# Minibinder mutations against a bacterial flavin reductase-like protein

The target is a bacterial flavin reductase like domain-containing protein.

Target sequence: MVHWVYVVTTRVGEKINGMTAAWVSQVSLNPLLVMVSIAPPRYTYTLIKESGFFAVNVLTGDQVELAKRFGYKSGRKIDKFAGLEHLTAGSGTPVLPQAYAYLDLKLAHTFAAGDHTLFVGEVTEAKILHPESHPLIFKKSDFF

Starting binder: QTKKLTKKEKKDLEKFIEKMNSGEVTAKETLEYAKKIIKKHVVDKKQRKLKETVLEILGPGGDLRMAMILIMAELQPRN

In silico complex, binder last:
């Protein structure tokens, strides 16, 4: 089984942030719902709850360092978007322009799942940005 | 809005799922089959395209079996 690497992005006013996630899955056909598993103490978690919107960005194979930036650093103290351009999805949520693809999501439900929370969103927009590239496959050696 | 599968379409989908479980079909074949069902059974053109695109994005990342289960559950005829 193959797992992609994702960055979840969100916005509240002028505050933008994101975090790396490895578990994203479609959980309903109608309505079209997708879930993301997110650790509750992360700043991005707080922003998603406040805004009601988030995007899932599928990283490309050459974006391991970007995945590390969003996975290891806290957005409370560091602007993870410093020096990065971003696009804006239909909801106003930032999107990484060099990602393979993105989903734009309106928050529908949250569920506590032990040491993580599942954020379930209804997909409002989806796009493959770079069909010529390849998604980043999760490899333990890249991150540990 | 969705159109339910006919009895024949449900039987065909069940056979396809059996082939998935036995390894007789590839991930690419499964993706194209799932997209064909969505195209035929999802009425709204915007929703159809959106569902197909999400499947294209997430399916190859390991989500195809779940997508087929969700299709059967939502589109199977009632009774």

All structures and binding outcomes here are predictions drawn from modelled interfaces, not measurements.

## Lys51→Asp

The Lys51→Asp mutant ranks lower than the starting design, which remains the incumbent. Lys51, in the binder's helix 3, lies against target loop residues Leu29 and Leu32 and hydrogen-bonds to the Leu29 backbone. Aspartate loses the bond and only grazes both leucines, probably because it is short and charged where lysine offers a long hydrocarbon stem.

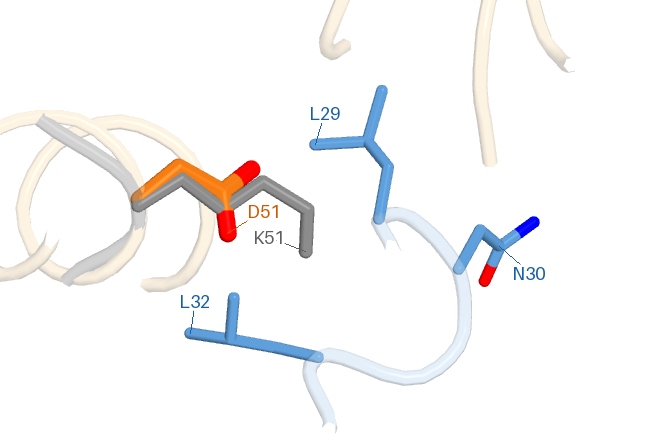
Lys51→Asp beside target Leu29, Asn30 and Leu32, with the old side chain gray, the new one orange and target residues blue. Dashes in these pictures mark polar contacts in a single prediction; only those that persist from model to model count as bonds in the text.

## Ile57→Trp

With Ile57→Trp, the design ranks far below the incumbent. Ile57, also in helix 3, sits on a hydrophobic patch formed by target strand residues Ala101, Leu103, Ala126 and Ile128. The mutant cannot be placed reliably on the target, so its contacts are unknown. The indole ring may simply be too large.

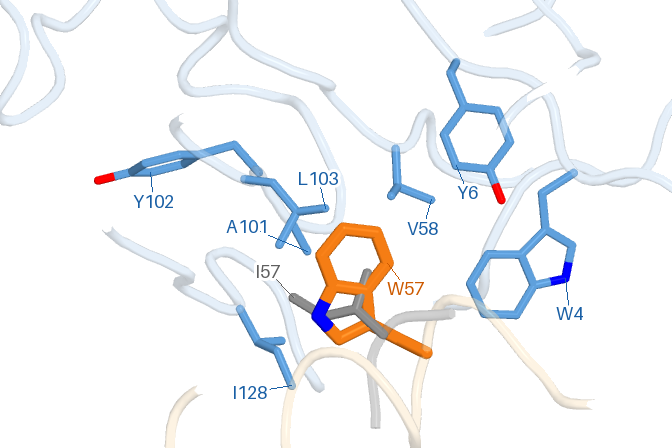
Ile57→Trp with nearby target residues, including Trp4, Ala101, Leu103 and Ile128.

## Leu50→Arg

Leu50→Arg underperforms in silico. In helix 3, Leu50 covers target Leu32 and the strand from Val123 to Ala126. Arginine keeps Leu32, Val123 and Thr124 and adds a hydrogen bond to the Thr124 backbone, but gives up Glu125 and Ala126. The bond apparently does not make up for the reduced coverage.

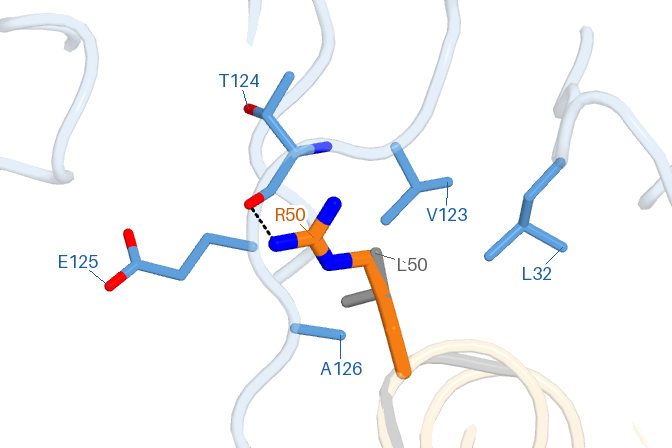
Leu50→Arg against target Leu32 and Val123 through Ala126.

## Ala73→Lys

The Ala73→Lys mutant ranks higher and becomes the incumbent, so subsequent mutants carry Lys73. Neither alanine nor lysine at this helix 4 position makes a persistent contact with the target. Elsewhere, a backbone-to-backbone hydrogen bond appears between binder Gly62 and target Val2. Any benefit is probably indirect, and the local contacts do not explain it.

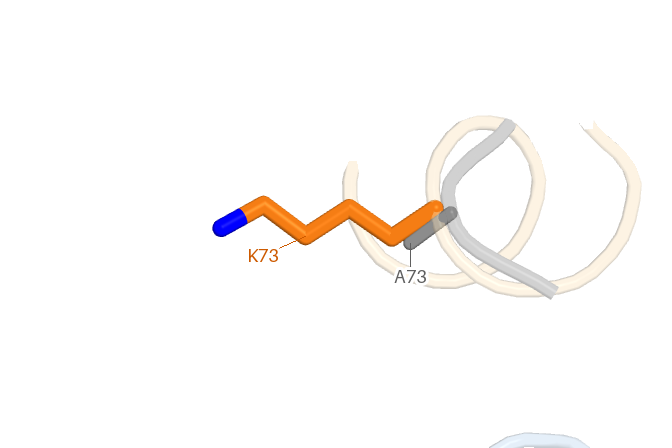
Ala73→Lys, with no target residue near enough to be drawn.

## Glu74→Tyr

Glu74→Tyr underperforms the incumbent by a wide margin. In helix 4, Glu74 rests against target Leu29 and Asn30 and hydrogen-bonds to Asn30. Tyrosine does the same, although binder Gly62 loses its bond to target Val2. The local contacts leave the drop unexplained; the ring's bulk or the missing charge might shift how the binder sits.

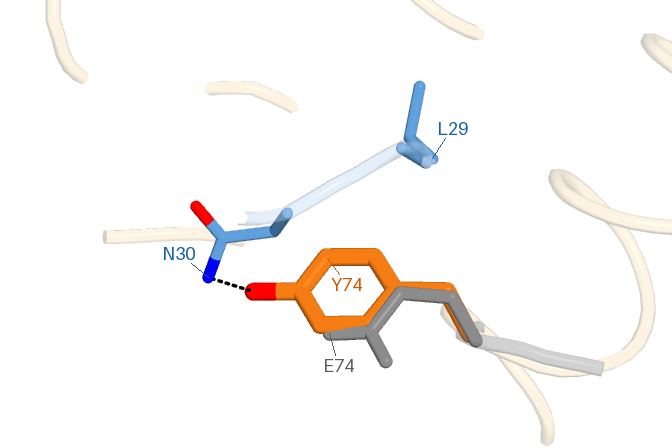
Glu74→Tyr next to target Leu29 and Asn30.

## Ile71→Ser

The Ile71→Ser mutant ranks much lower. Both side chains at this helix 4 position only brush target Leu29. Binder Glu56 gains contact with target Ile128, but Leu70 leaves target Gln26, and the backbone bonds from binder Ile57 to target Trp4 and from Gly62 to target Val2 disappear. Such scattered changes suggest that isoleucine supports the binder's own shape in a way small, polar serine cannot.

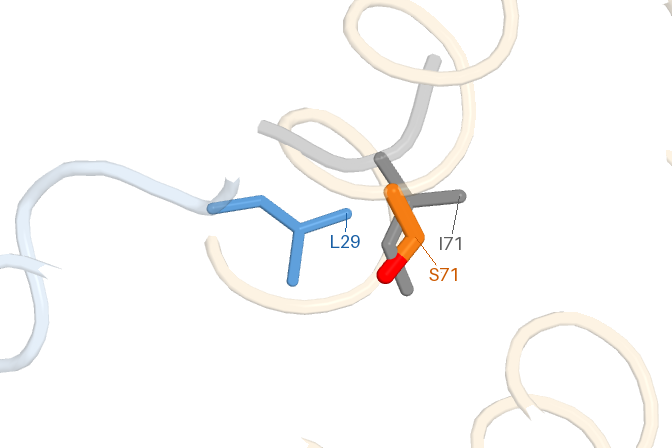
Ile71→Ser near target Leu29.

## Leu50→Ile

Leu50→Ile places the design below the incumbent. Of leucine's target partners, Leu32 and Val123 through Ala126, isoleucine retains only Val123. Binder Leu58 also loses target Val24, Leu75 loses target Leu29, and the Gly62 bond to target Val2 breaks. Since the two side chains are isomers, shape seems to matter: isoleucine branches closer to the backbone and may not spread along the strand.

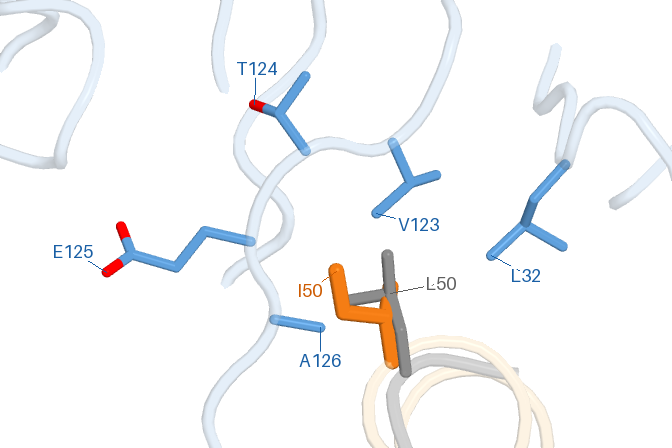
Leu50→Ile facing target Leu32 and Val123 through Ala126.

## Gly61→Ser

The Gly61→Ser mutant also ranks lower. Gly61, in the loop between helices 3 and 4, skims target Val2, His3, Trp4 and Tyr6. Serine makes firmer contact with Trp4, but binder Leu58 leaves target Tyr6, and Ile57 and Gly62 lose their backbone bonds to the target. Glycine's small size or backbone freedom probably lets the loop lie close.

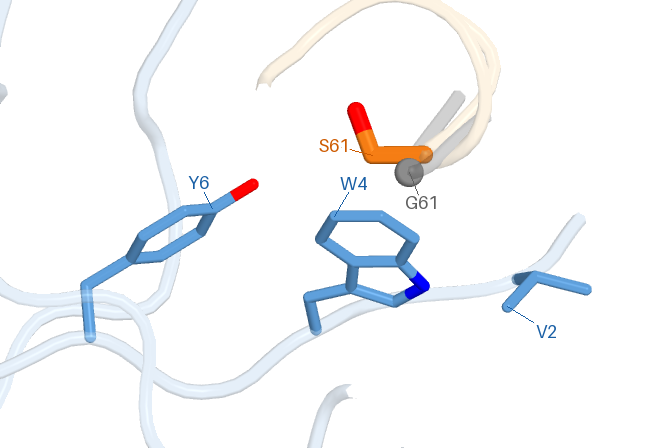
Gly61→Ser beside target Val2, Trp4 and Tyr6.

## Pro60→Glu

In silico, Pro60→Glu falls far short of the incumbent. Pro60, in the same loop, leans on target Trp4. Glutamate keeps that contact and adds a hydrogen bond to target Tyr100, yet the binder again loses the Ile57 and Gly62 backbone bonds and the contact of Leu58 with target Tyr6. Proline's rigid ring may hold the loop in the shape these interactions need.

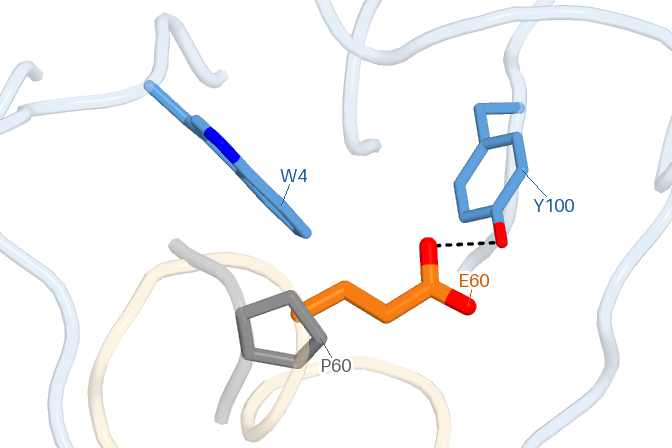
Pro60→Glu with target Trp4 and Tyr100.

## Leu50→Gln

A much lower rank follows Leu50→Gln. Glutamine keeps target Leu32 and Val123 and hydrogen-bonds to the Thr124 backbone, but lacks leucine's contacts with Glu125 and Ala126. Binder Ile57 also loses its bond to target Trp4, and Leu75 separates from target Leu29. Arginine, isoleucine and glutamine all cover less of the strand, which suggests that leucine's broad nonpolar fit is what counts.

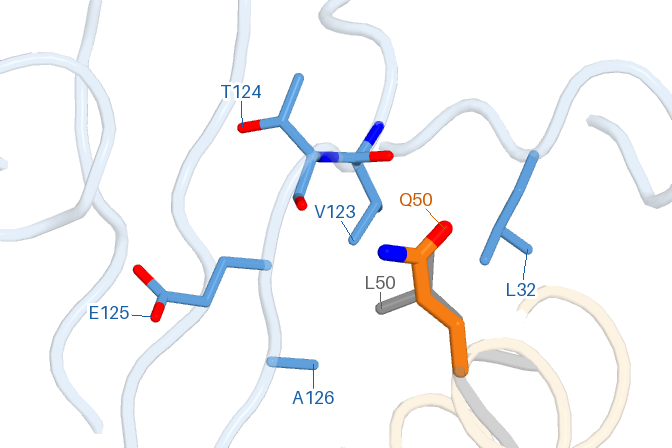
Leu50→Gln alongside target Leu32 and Val123 through Ala126.

## Leu75→Ile

The Leu75→Ile mutant underperforms heavily. Leu75, in helix 4, presses against target Leu29, whereas isoleucine holds no lasting contact with the target. Hydrophobicity is essentially unchanged, so the likely cause is a shape that no longer reaches the target's loop.

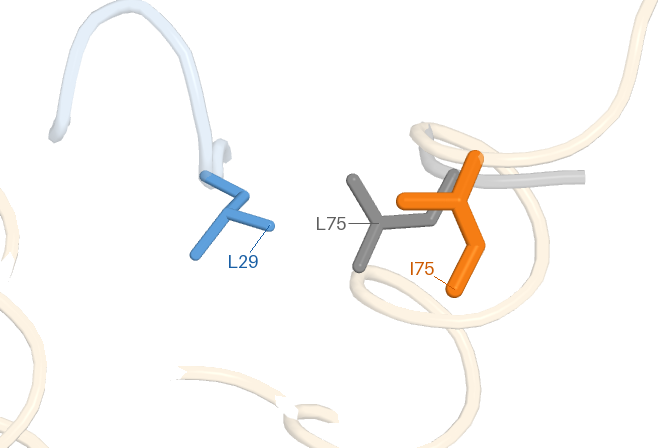
Leu75→Ile near target Leu29.

## Lys51→Gln

Lys51→Gln ranks about level with the incumbent, which keeps its lysine. In the incumbent, Lys51 contacts target Leu29 and Leu32 without the starting design's hydrogen bond to the Leu29 backbone. Glutamine preserves both contacts and forms that bond. Taken with the aspartate result, this suggests that reaching the leucines matters more than the bond, and that positive charge is dispensable.

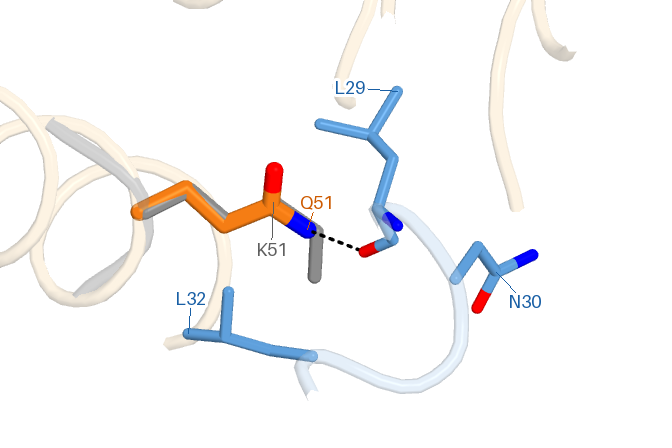
Lys51→Gln beside target Leu29, Asn30 and Leu32.

## Asp63→Ala

With Asp63→Ala, the design ranks lower. Asp63, in helix 4, sits against target Ser25 and hydrogen-bonds to it and to the backbone of Gln26. Alanine has no polar side chain to make these bonds and only grazes Ser25. A new contact between Ile38, in binder helix 2, and target Leu29 apparently fails to compensate.

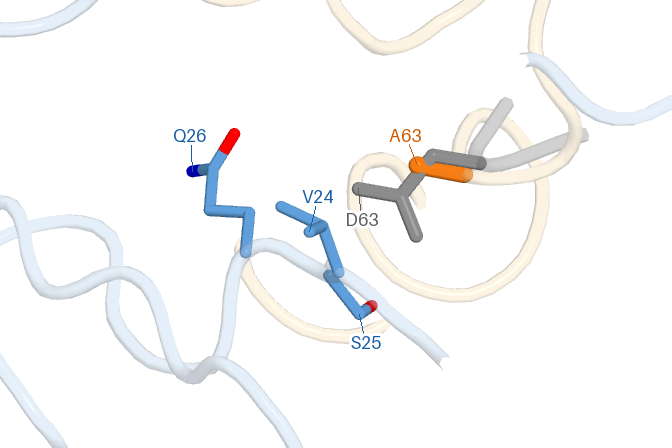
Asp63→Ala opposite target Val24, Ser25 and Gln26.

## Leu75→His

Leu75→His drops the design far below the incumbent. Like isoleucine, histidine fails to maintain leucine's contact with target Leu29. Binder Glu74 comes away from Leu29 too, and the Ile57 and Gly62 backbone bonds to the target are lost. Both replacements point to a need for leucine's particular shape, which a flat, polar ring does not imitate.

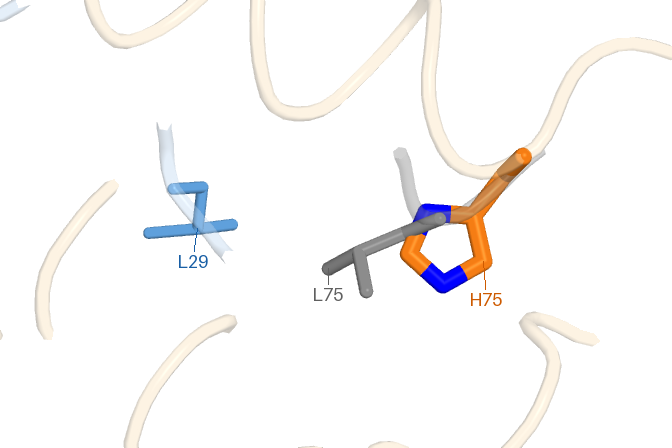
Leu75→His near target Leu29.

## Ile57→Met

The Ile57→Met mutant strongly underperforms in silico. In the incumbent, Ile57 contacts target Ala101 and Ile128 while its backbone hydrogen-bonds to Trp4. Methionine lies against Ala101, Tyr102 and Leu103, giving up Ile128 and the bond. Binder Leu50 loses target Leu32, and Leu58 loses target Tyr6 and Val24. Methionine and tryptophan both extend farther than isoleucine, so the site seems to prefer a compact side chain.

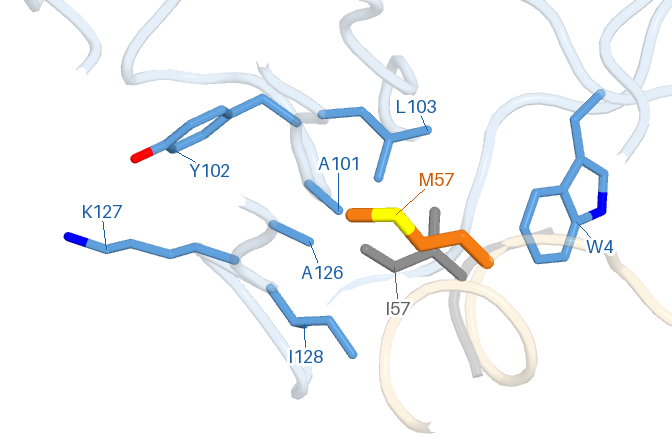
Ile57→Met among target residues including Trp4, Ala101, Tyr102, Leu103 and Ile128.

## Leu58→Tyr

Leu58→Tyr ranks far lower. Leu58, in helix 3, nestles among target strand residues Tyr6, Val24, Val34 and Leu103. The mutant yields no trustworthy arrangement of the complex, so there are no new contacts to compare. A longer, rigid ring with a polar hydroxyl plausibly does not fit this hydrophobic site.

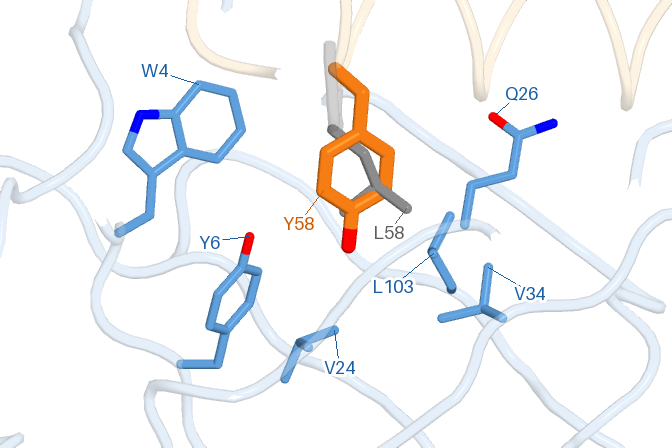
Leu58→Tyr with surrounding target residues, including Tyr6, Val24, Val34 and Leu103.

## Ala67→Gln

The Ala67→Gln mutant outperforms the incumbent in silico and replaces it. Ala67, in helix 4, hardly reaches target Gln26, while glutamine lies against that residue and hydrogen-bonds to it. Binder Ile38 and Ile71 also gain contact with target Leu29. The longer amide side chain probably bridges a gap to a polar partner, with little existing contact to sacrifice.

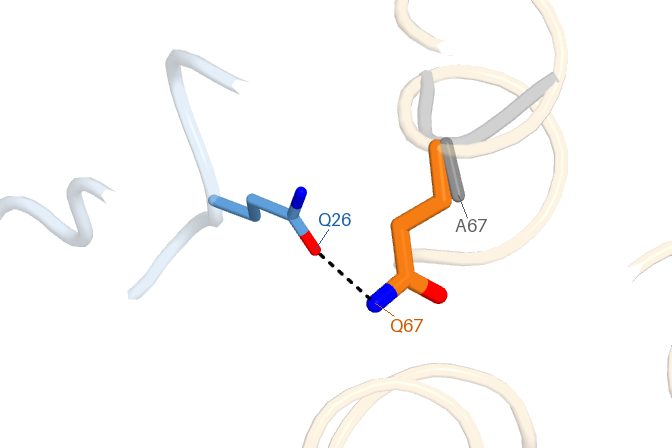
Ala67→Gln next to target Gln26.

## The overall best design

The best design is Ala67→Gln/Ala73→Lys. It ranks far higher than the starting design, and its interface is predicted with confidence.

Final binder: QTKKLTKKEKKDLEKFIEKMNSGEVTAKETLEYAKKIIKKHVVDKKQRKLKETVLEILGPGGDLRMQMILIMKELQPRN

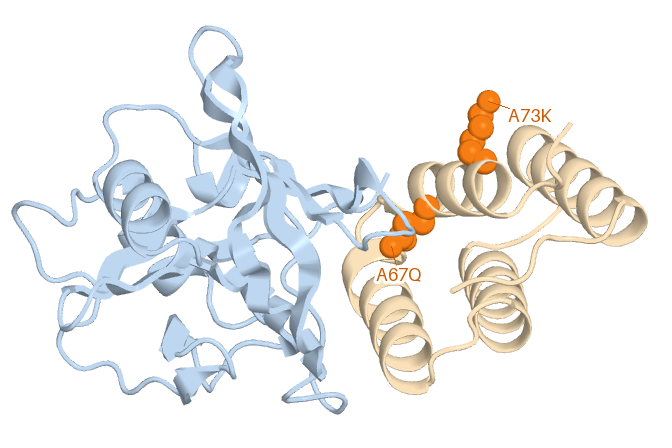
The final complex, with the target pale blue, the binder pale orange and the side chains that differ from the start as orange spheres.

## What the target wants from a binder

The predictions favor closely fitted aliphatic side chains on helix 3: leucine at 50 across target Leu32 and Val123 through Ala126, isoleucine at 57 against target Ala101, Leu103 and Ile128, and leucine at 58 among target Tyr6, Val34 and Leu103. Binder position 51 accepts lysine or glutamine, both of which reach target Leu29 and Leu32. The following loop does best with Pro60 against target Trp4 and glycine at 61.

On helix 4, the models favor polar partners for target Ser25 and Gln26, supplied by Asp63 and Gln67. Target Leu29 draws binder Ile71, Glu74 and Leu75, along with Ile38 from helix 2. Lysine is preferred to alanine at 73, for reasons that remain unclear. Binder Thr53, Val54 and Leu70 also contact the target, but their preferences are untested.

The predictions weigh against longer or bulkier side chains at 57 and 58, aspartate at 51, alanine at 63, serine at 71 and tyrosine at 74. Even exchanging leucine for isoleucine is costly at 50 and 75. A new hydrogen bond is favored where it adds to the existing fit, as at 67, and not where other contacts are lost with it, as at 50 and 60.